The binding site on this DUF722 domain-containing protein from Enterococcus poses a problem of mixed chemistry. A helical face of alanines, leucines and a tyrosine lies between charged side chains and near a glycine-rich loop, so a binder has to cover a nonpolar surface while accommodating its polar rim. Nothing here has been assayed: the structures and all effects on binding are a model's predictions.

Target sequence: MRTLSEATKKSLDEELFEYNSIAYEIALRKLEIETTREQDENVGGGKSGYISKIPESLVIKYSEDSRIQYLEKLRSDIEQLYHECTEEQRLIIDLRWLLNESNTWEEVATKIHCSEKSVYRKREKILERYAKIKGKM

The starting design, a helical minibinder of 73 residues: SAENELLELTLMVLIKIKMLQEKVARTGSEKYKAQLRASQAEYRVLEKEIAKSANARRKVKNYMKRFGLNPDQ

The binder's first helix lays Leu11, Met12 and Ile15 along the target helix, from Ala23 to Leu31. Its second helix reaches the target loop at Gly49, and its third sits beside target Asn20, Ser21 and Tyr24. Every substitution is made in the binder, and each trial is compared with the working design, the best so far.

Trial 1 changes Phe67 to Tyr in the third helix, where the phenyl ring rests against target Ser21 and Tyr24. The variant ranks better and becomes the working design. Tyr67 keeps only the Tyr24 contact, and binder Arg66 loses its hydrogen bond to target Ser21. A hydroxyl may suit a partly exposed ring, but the contacts do not explain the gain.

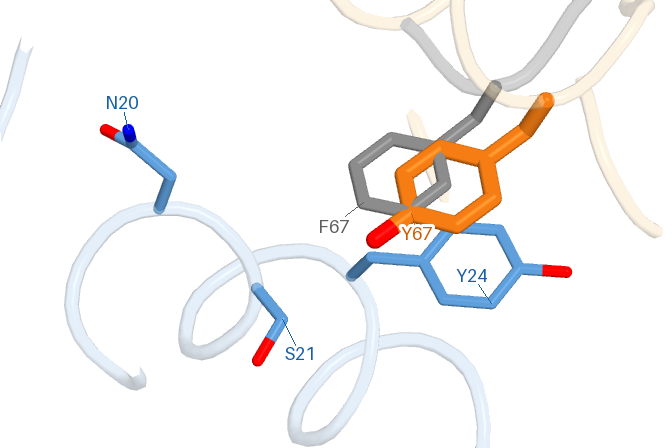
Phe67 to Tyr beside target Asn20, Ser21 and Tyr24, with the old side chain gray, the new one orange and target residues blue. Throughout, dashed lines are the polar contacts of just the one model drawn; the text goes by what most predictions agree on, which may be fewer bonds.

Trial 2 combines Glu8 to Leu, Leu11 to Trp and Tyr67 to Glu. Glu8, in the first helix, touches target Ile26 and forms salt bridges with Lys30 and Arg75; Leu11 meets target Ala23, and Tyr67 target Tyr24. The combination underperforms badly in silico and is dropped. No reliable bound arrangement emerges. Lost charge pairing, a bulky indole and a missing ring at 67 could each contribute.

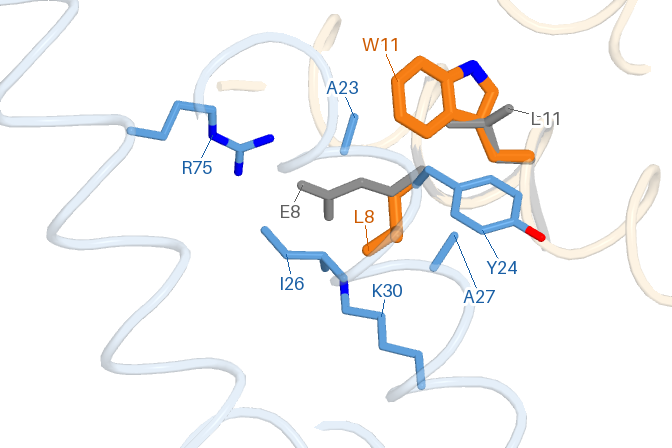
Glu8 to Leu and Leu11 to Trp, overlaid on the earlier pose near target Ala23, Ile26, Lys30 and Arg75.

Trial 3 makes Glu8 to Tyr alone, removing the carboxylate that pairs with target Lys30 and Arg75. This is expected to reduce affinity, so Glu8 stays. The tyrosine lies against target Ala23 and Ile26 and hydrogen bonds to Arg75, while binder Glu5 picks up the bridge to target Lys30. These contacts apparently cannot replace an acid facing the arginine.

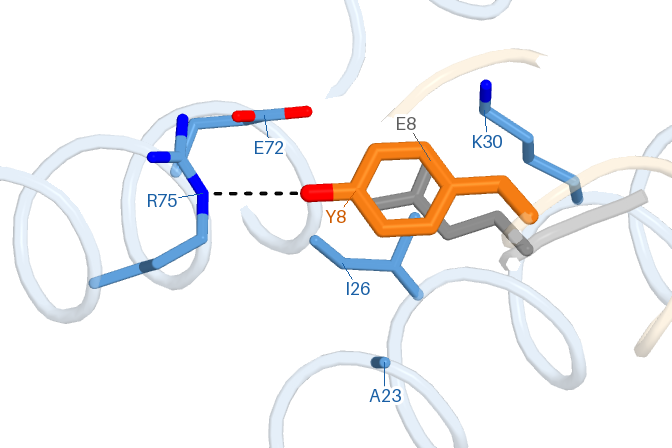
Glu8 to Tyr among target Ala23, Ile26, Lys30, Glu72 and Arg75.

Trial 4 pairs Leu46 to Pro with Tyr67 to Phe. Leu46, in the second helix, contacts target Ile51, and Tyr67 contacts target Tyr24. The ranking hardly moves, and neither is kept. Pro46 grazes target Tyr50, which binder Val45 now meets, and binder Phe67 and Arg66 regain target Ser21. Proline usually strains a helix, and Phe67 ranks below Tyr67 in trial 1, so some compensation near the loop is possible.

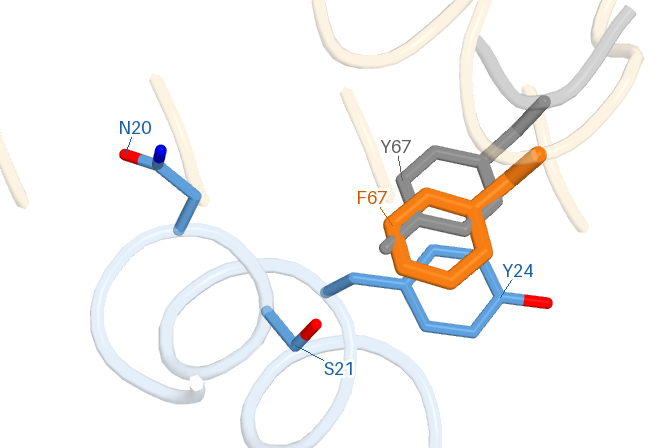
Tyr67 to Phe beside target Asn20, Ser21 and Tyr24.

Trial 5 brings Glu8 to Asp, Ser53 to Asn and Arg66 to Lys. Glu8 holds its salt bridges but also lies near the like charge of target Glu72. Ser53, in a binder loop, has no lasting partner, and Arg66 skims target Asn20 and Ser21. The variant outperforms the working design in silico, and all three substitutions carry forward. Asp8 retains target Ile26 and Arg75 while leaving Lys30 and Glu72; the other two add no contacts. A shorter acid may fit better, though its share is not isolated.

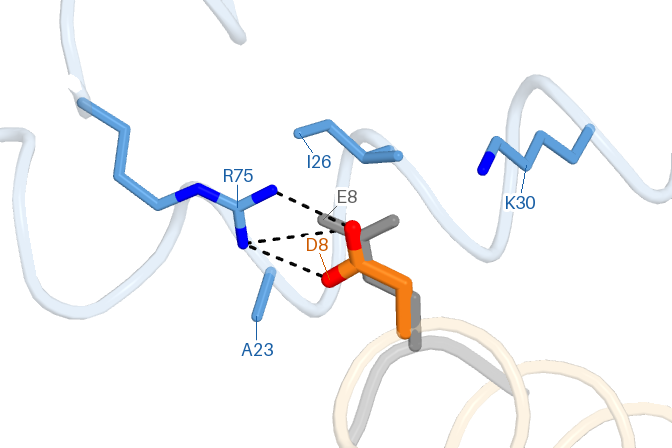
Glu8 to Asp with target Ala23, Ile26, Lys30 and Arg75.

Trial 6 changes Met19 to Arg in the first helix and Ala51 to Glu in the second. Met19 brushes target Leu28, and Ala51 makes no consistent contact. The pair is expected to enhance affinity and joins the working design. Arg19 lightly reaches target Leu28 and Leu31, while Glu51 stays unengaged. Binder Lys16 loses target Leu31, and Asp8 now sits near target Glu72. These contacts offer no clear reason for the improvement.

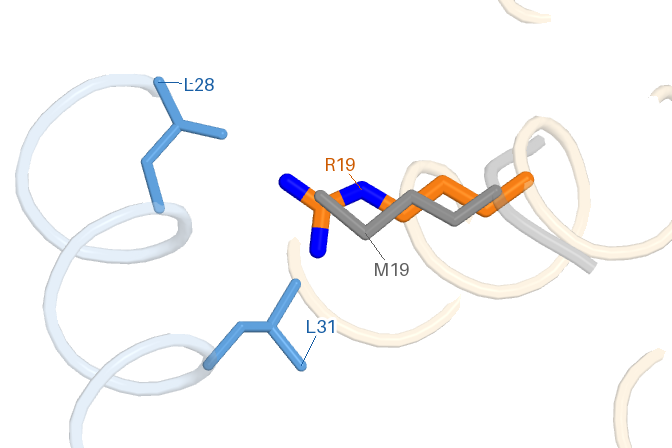
Met19 to Arg near target Leu28 and Leu31.

Trial 7 tests Asp8 to Tyr with Ala38 to Leu. Asp8 pairs with target Arg75 and touches Ile26, while Ala38, in the second helix, just reaches target Ser48. The variant ranks far worse and is discarded. It cannot be placed on the target with confidence. Losing the acid is a plausible cause, given trial 3, though a larger side chain beside the loop may add to the damage.

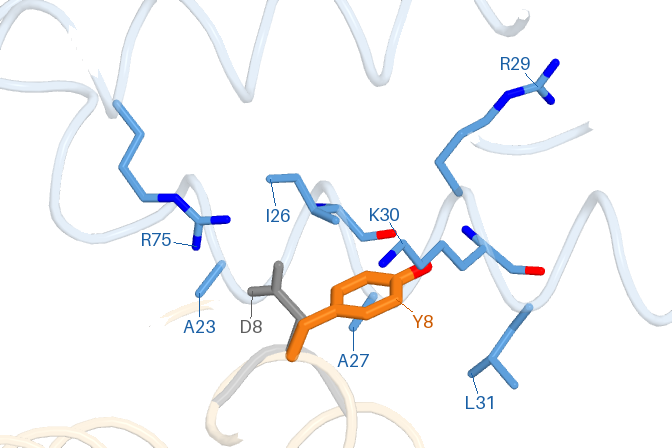
Asp8 to Tyr, superimposed on the earlier pose near target Ile26, Lys30 and Arg75.

Trial 8 makes Arg19 to Leu, replacing a side chain in glancing contact with target Leu28 and Leu31. Predicted affinity is essentially unchanged, and Arg19 remains. Leu19 grazes target Leu31, while binder Lys16 and Tyr63 recover contacts with target Leu31 and Tyr24, respectively. Position 19 seems not to need a positive charge, which leaves the gain in trial 6 unexplained.

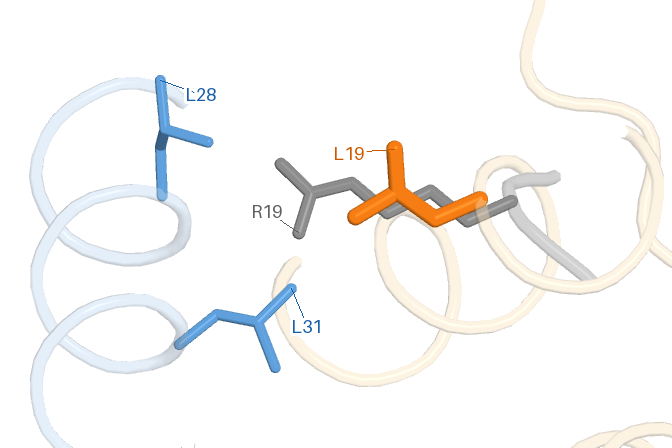
Arg19 to Leu near target Leu28 and Leu31.

Trial 9 combines Leu11 to Val, Gln35 to Asn and Lys66 to Val. Leu11 sits on target Ala23, Gln35 in the second helix has no regular partner, and Lys66 skims target Asn20 and Ser21. The result ranks level with the working design, which stands. Val11 touches target Ala23, Tyr24 and Ala27. Binder Asn62 gains a hydrogen bond to target Asn100, and binder Tyr63 one to the backbone of target Ala23. A smaller aliphatic residue at 11 appears acceptable in this company, but the added contacts bring no net benefit.

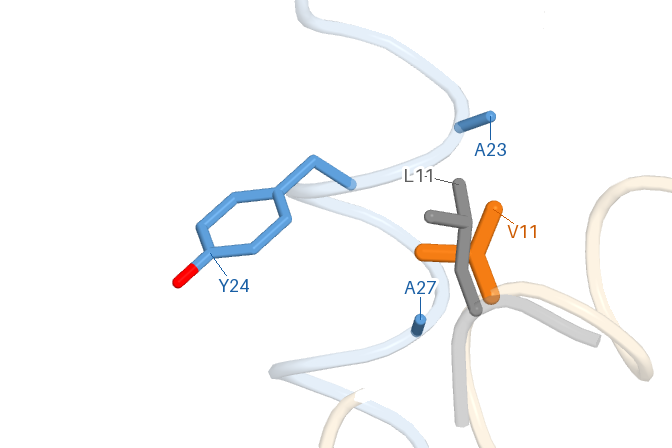
Leu11 to Val against target Ala23, Tyr24 and Ala27.

Trial 10 introduces Glu22 to Lys and Ala38 to Glu. Glu22, in the first helix, has no persistent contact, and Ala38 borders target Ser48. The variant performs about equally in silico and is not adopted. Lys22 remains free, Glu38 approaches target Lys47 without forming a salt bridge, and binder Glu42 loses target Gly49. Both new charges probably lie too far out to matter much.

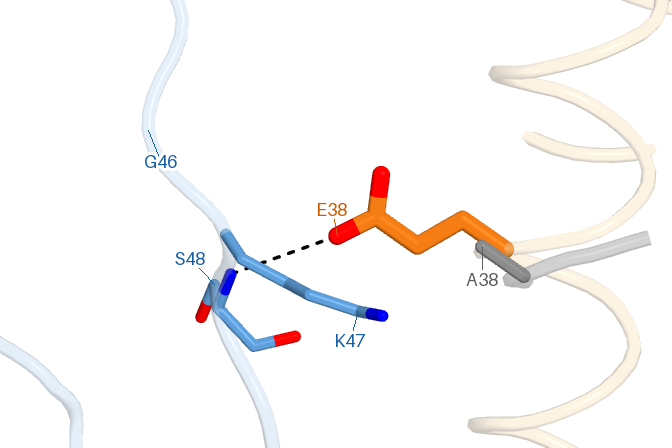
Ala38 to Glu beside target Gly46, Lys47 and Ser48.

Trial 11 changes Leu9 to Met and Ile15 to Val in the first helix. Leu9 contacts target Ile51, and Ile15 nestles among target Tyr24, Ala27, Leu28 and Leu31. The pair ranks worse and is set aside. Val15 keeps only Tyr24 and Leu31, and neither Met9 nor binder Leu46 holds target Ile51. Thinner nonpolar packing is the likely cost, but it cannot be apportioned between the substitutions.

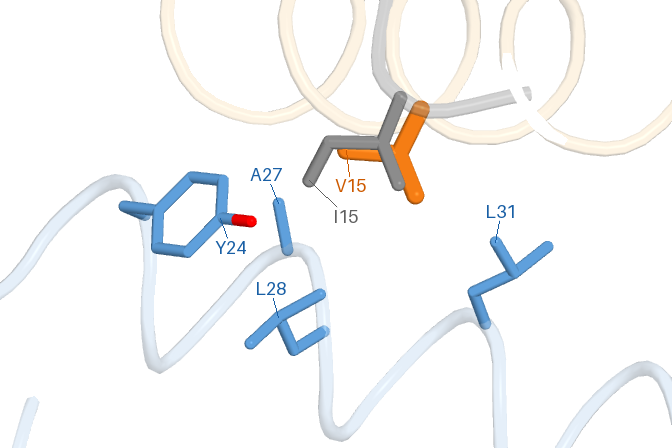
Ile15 to Val among target Tyr24, Ala27, Leu28 and Leu31.

Trial 12 makes Leu11 to Gly, removing the side chain that covers target Ala23. It underperforms in silico, so Leu11 is retained. Gly11 scarcely reaches target Ala27, although binder Lys66 and Tyr67 gain hydrogen bonds to target Ser21. Unlike valine, glycine offers almost no nonpolar surface, and its flexibility may also loosen the helix.

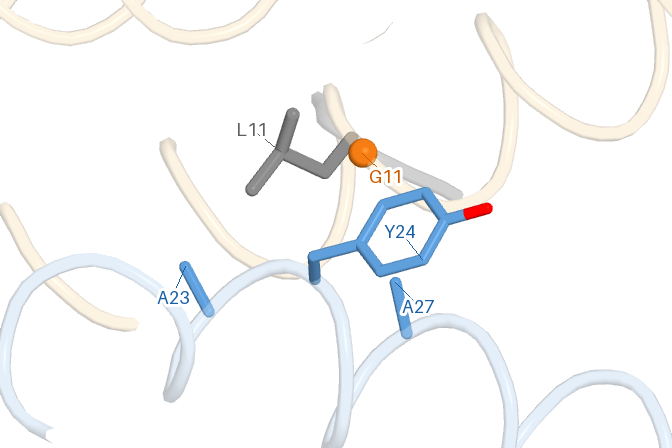
Leu11 to Gly opposite target Ala23, Tyr24 and Ala27.

Trial 13 pairs Asn4 to Arg with Lys66 to Val. Asn4, early in the first helix, leans on target Arg75 and hydrogen bonds to Glu79; Lys66 only brushes target Asn20 and Ser21. The change is expected to reduce affinity sharply and is rejected. Arg4 forms a salt bridge with Glu79 but brings its positive charge close to Arg75, while Val66 disengages and binder Asp8 loses target Ile26. Since Val66 is tolerated in trial 9, repulsion at position 4 is the likelier cause, though unproven.

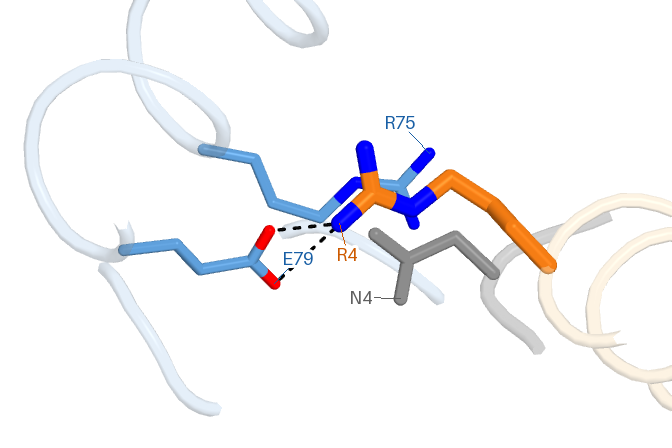
Asn4 to Arg with target Arg75 and Glu79.

Trial 14 tests Tyr67 to Leu, where the ring lies against target Tyr24. The variant ranks worse, and tyrosine stays. Leu67 still touches Tyr24, so contact alone seems insufficient. A flat aromatic surface may complement the target's ring better than a branched chain does.

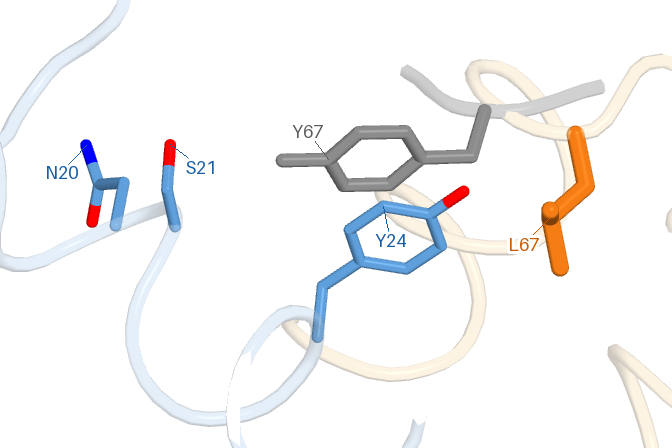
Tyr67 to Leu beside target Asn20, Ser21 and Tyr24.

Trial 15 changes Met12 to Glu, at a first-helix position spanning target Ala27, Lys30 and Leu31. Affinity is expected to fall, and Met12 is kept. Of those partners Glu12 retains only Leu31, and it lands near target Glu34 without bridging to Lys30. Lost packing and repulsion between the acids probably both count against it.

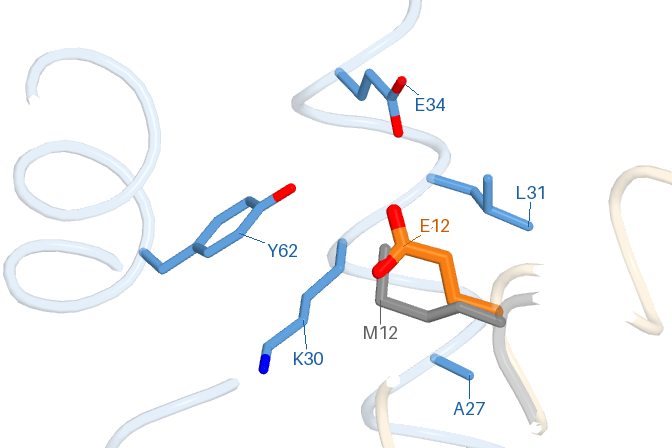
Met12 to Glu among target Ala27, Lys30, Leu31 and Glu34.

Trial 16 makes Glu42 to Asp and Lys66 to Arg. Glu42, in the second helix, rests on target Gly49, while Lys66 skirts target Asn20 and Ser21. There is no appreciable difference in rank, and the working design is unchanged. Asp42 contacts target Ile51 instead, and Arg66 stays as marginal as the lysine. Both positions seem to accept a swap that preserves charge.

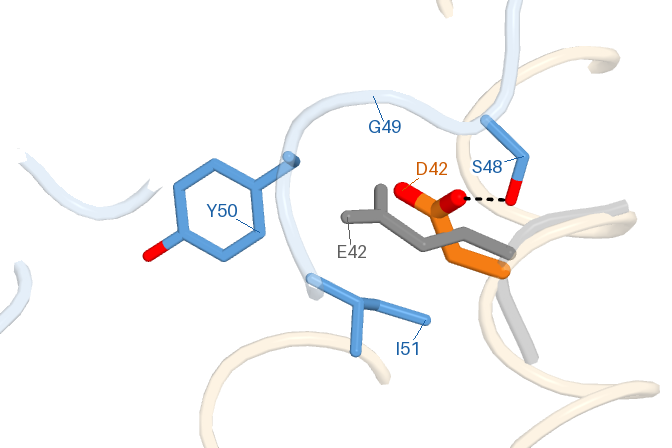
Glu42 to Asp along target Ser48, Gly49, Tyr50 and Ile51.

Trial 17 takes Tyr67 to Gly, deleting the ring that meets target Tyr24. This underperforms in silico and is not carried forward. Gly67 makes no sustained contact with the target. Together with the leucine result, this suggests that an aromatic side chain contributes here.

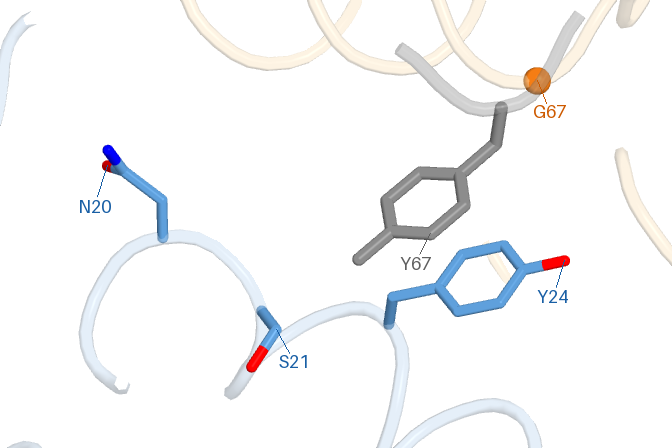
Tyr67 to Gly beside target Asn20, Ser21 and Tyr24.

Trial 18 combines Asp8 to Met, Glu42 to Thr and Lys66 to Tyr. Asp8 engages target Ile26 and Arg75, Glu42 touches target Gly49, and Lys66 grazes target Asn20 and Ser21. The variant ranks much worse and is abandoned. No dependable binding geometry is found. The substitutions cannot be separated, but every variant lacking an acid at position 8 ranks below its parent, which points toward the lost salt bridge.

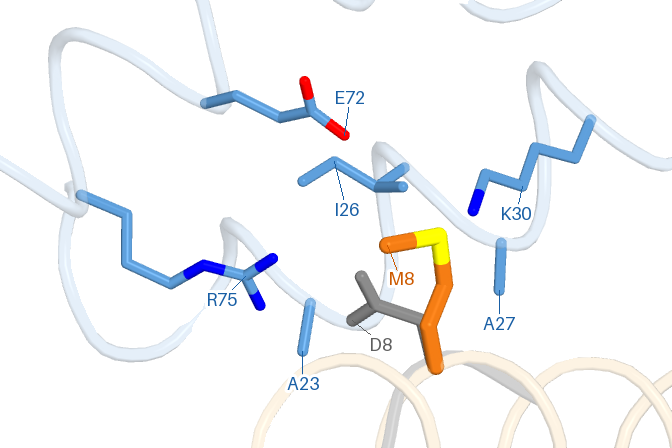
Asp8 to Met, overlaid on the earlier pose near target Ile26, Lys30, Glu72 and Arg75.

The best design overall is the one from trial 6. It carries Glu8 to Asp, Met19 to Arg, Ala51 to Glu, Ser53 to Asn, Arg66 to Lys and Phe67 to Tyr, ranks far better than the start, and has a confidently predicted interface.

Final sequence: SAENELLDLTLMVLIKIKRLQEKVARTGSEKYKAQLRASQAEYRVLEKEIEKNANARRKVKNYMKKYGLNPDQ

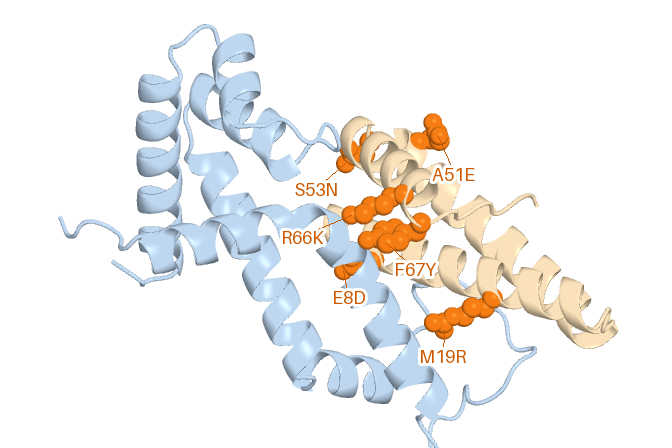
The final complex, with the target pale blue, the binder pale orange and side chains that differ from the start as orange spheres.

The predictions favor a binder whose first helix covers the target from Ala23 to Leu31 with nonpolar side chains: leucine or possibly valine at 11, methionine at 12 and isoleucine at 15. Beside this strip they favor an acid at 8, paired with target Arg75, and a neutral asparagine at 4, hydrogen bonded to target Glu79. Position 67 does best with an aromatic ring against target Tyr24, preferably tyrosine. Binder Leu9 and Leu46 hold target Ile51, while binder Lys59 and Tyr63, never varied, meet target Tyr19, Asn20 and Ala23. Binder positions 19, 22, 35 and 66 look more permissive. The changes to avoid are removing the acid at 8, placing an acid at 12, putting glycine at 11 or giving up the ring at 67, and probably also shortening Ile15 or setting a positive charge beside target Arg75.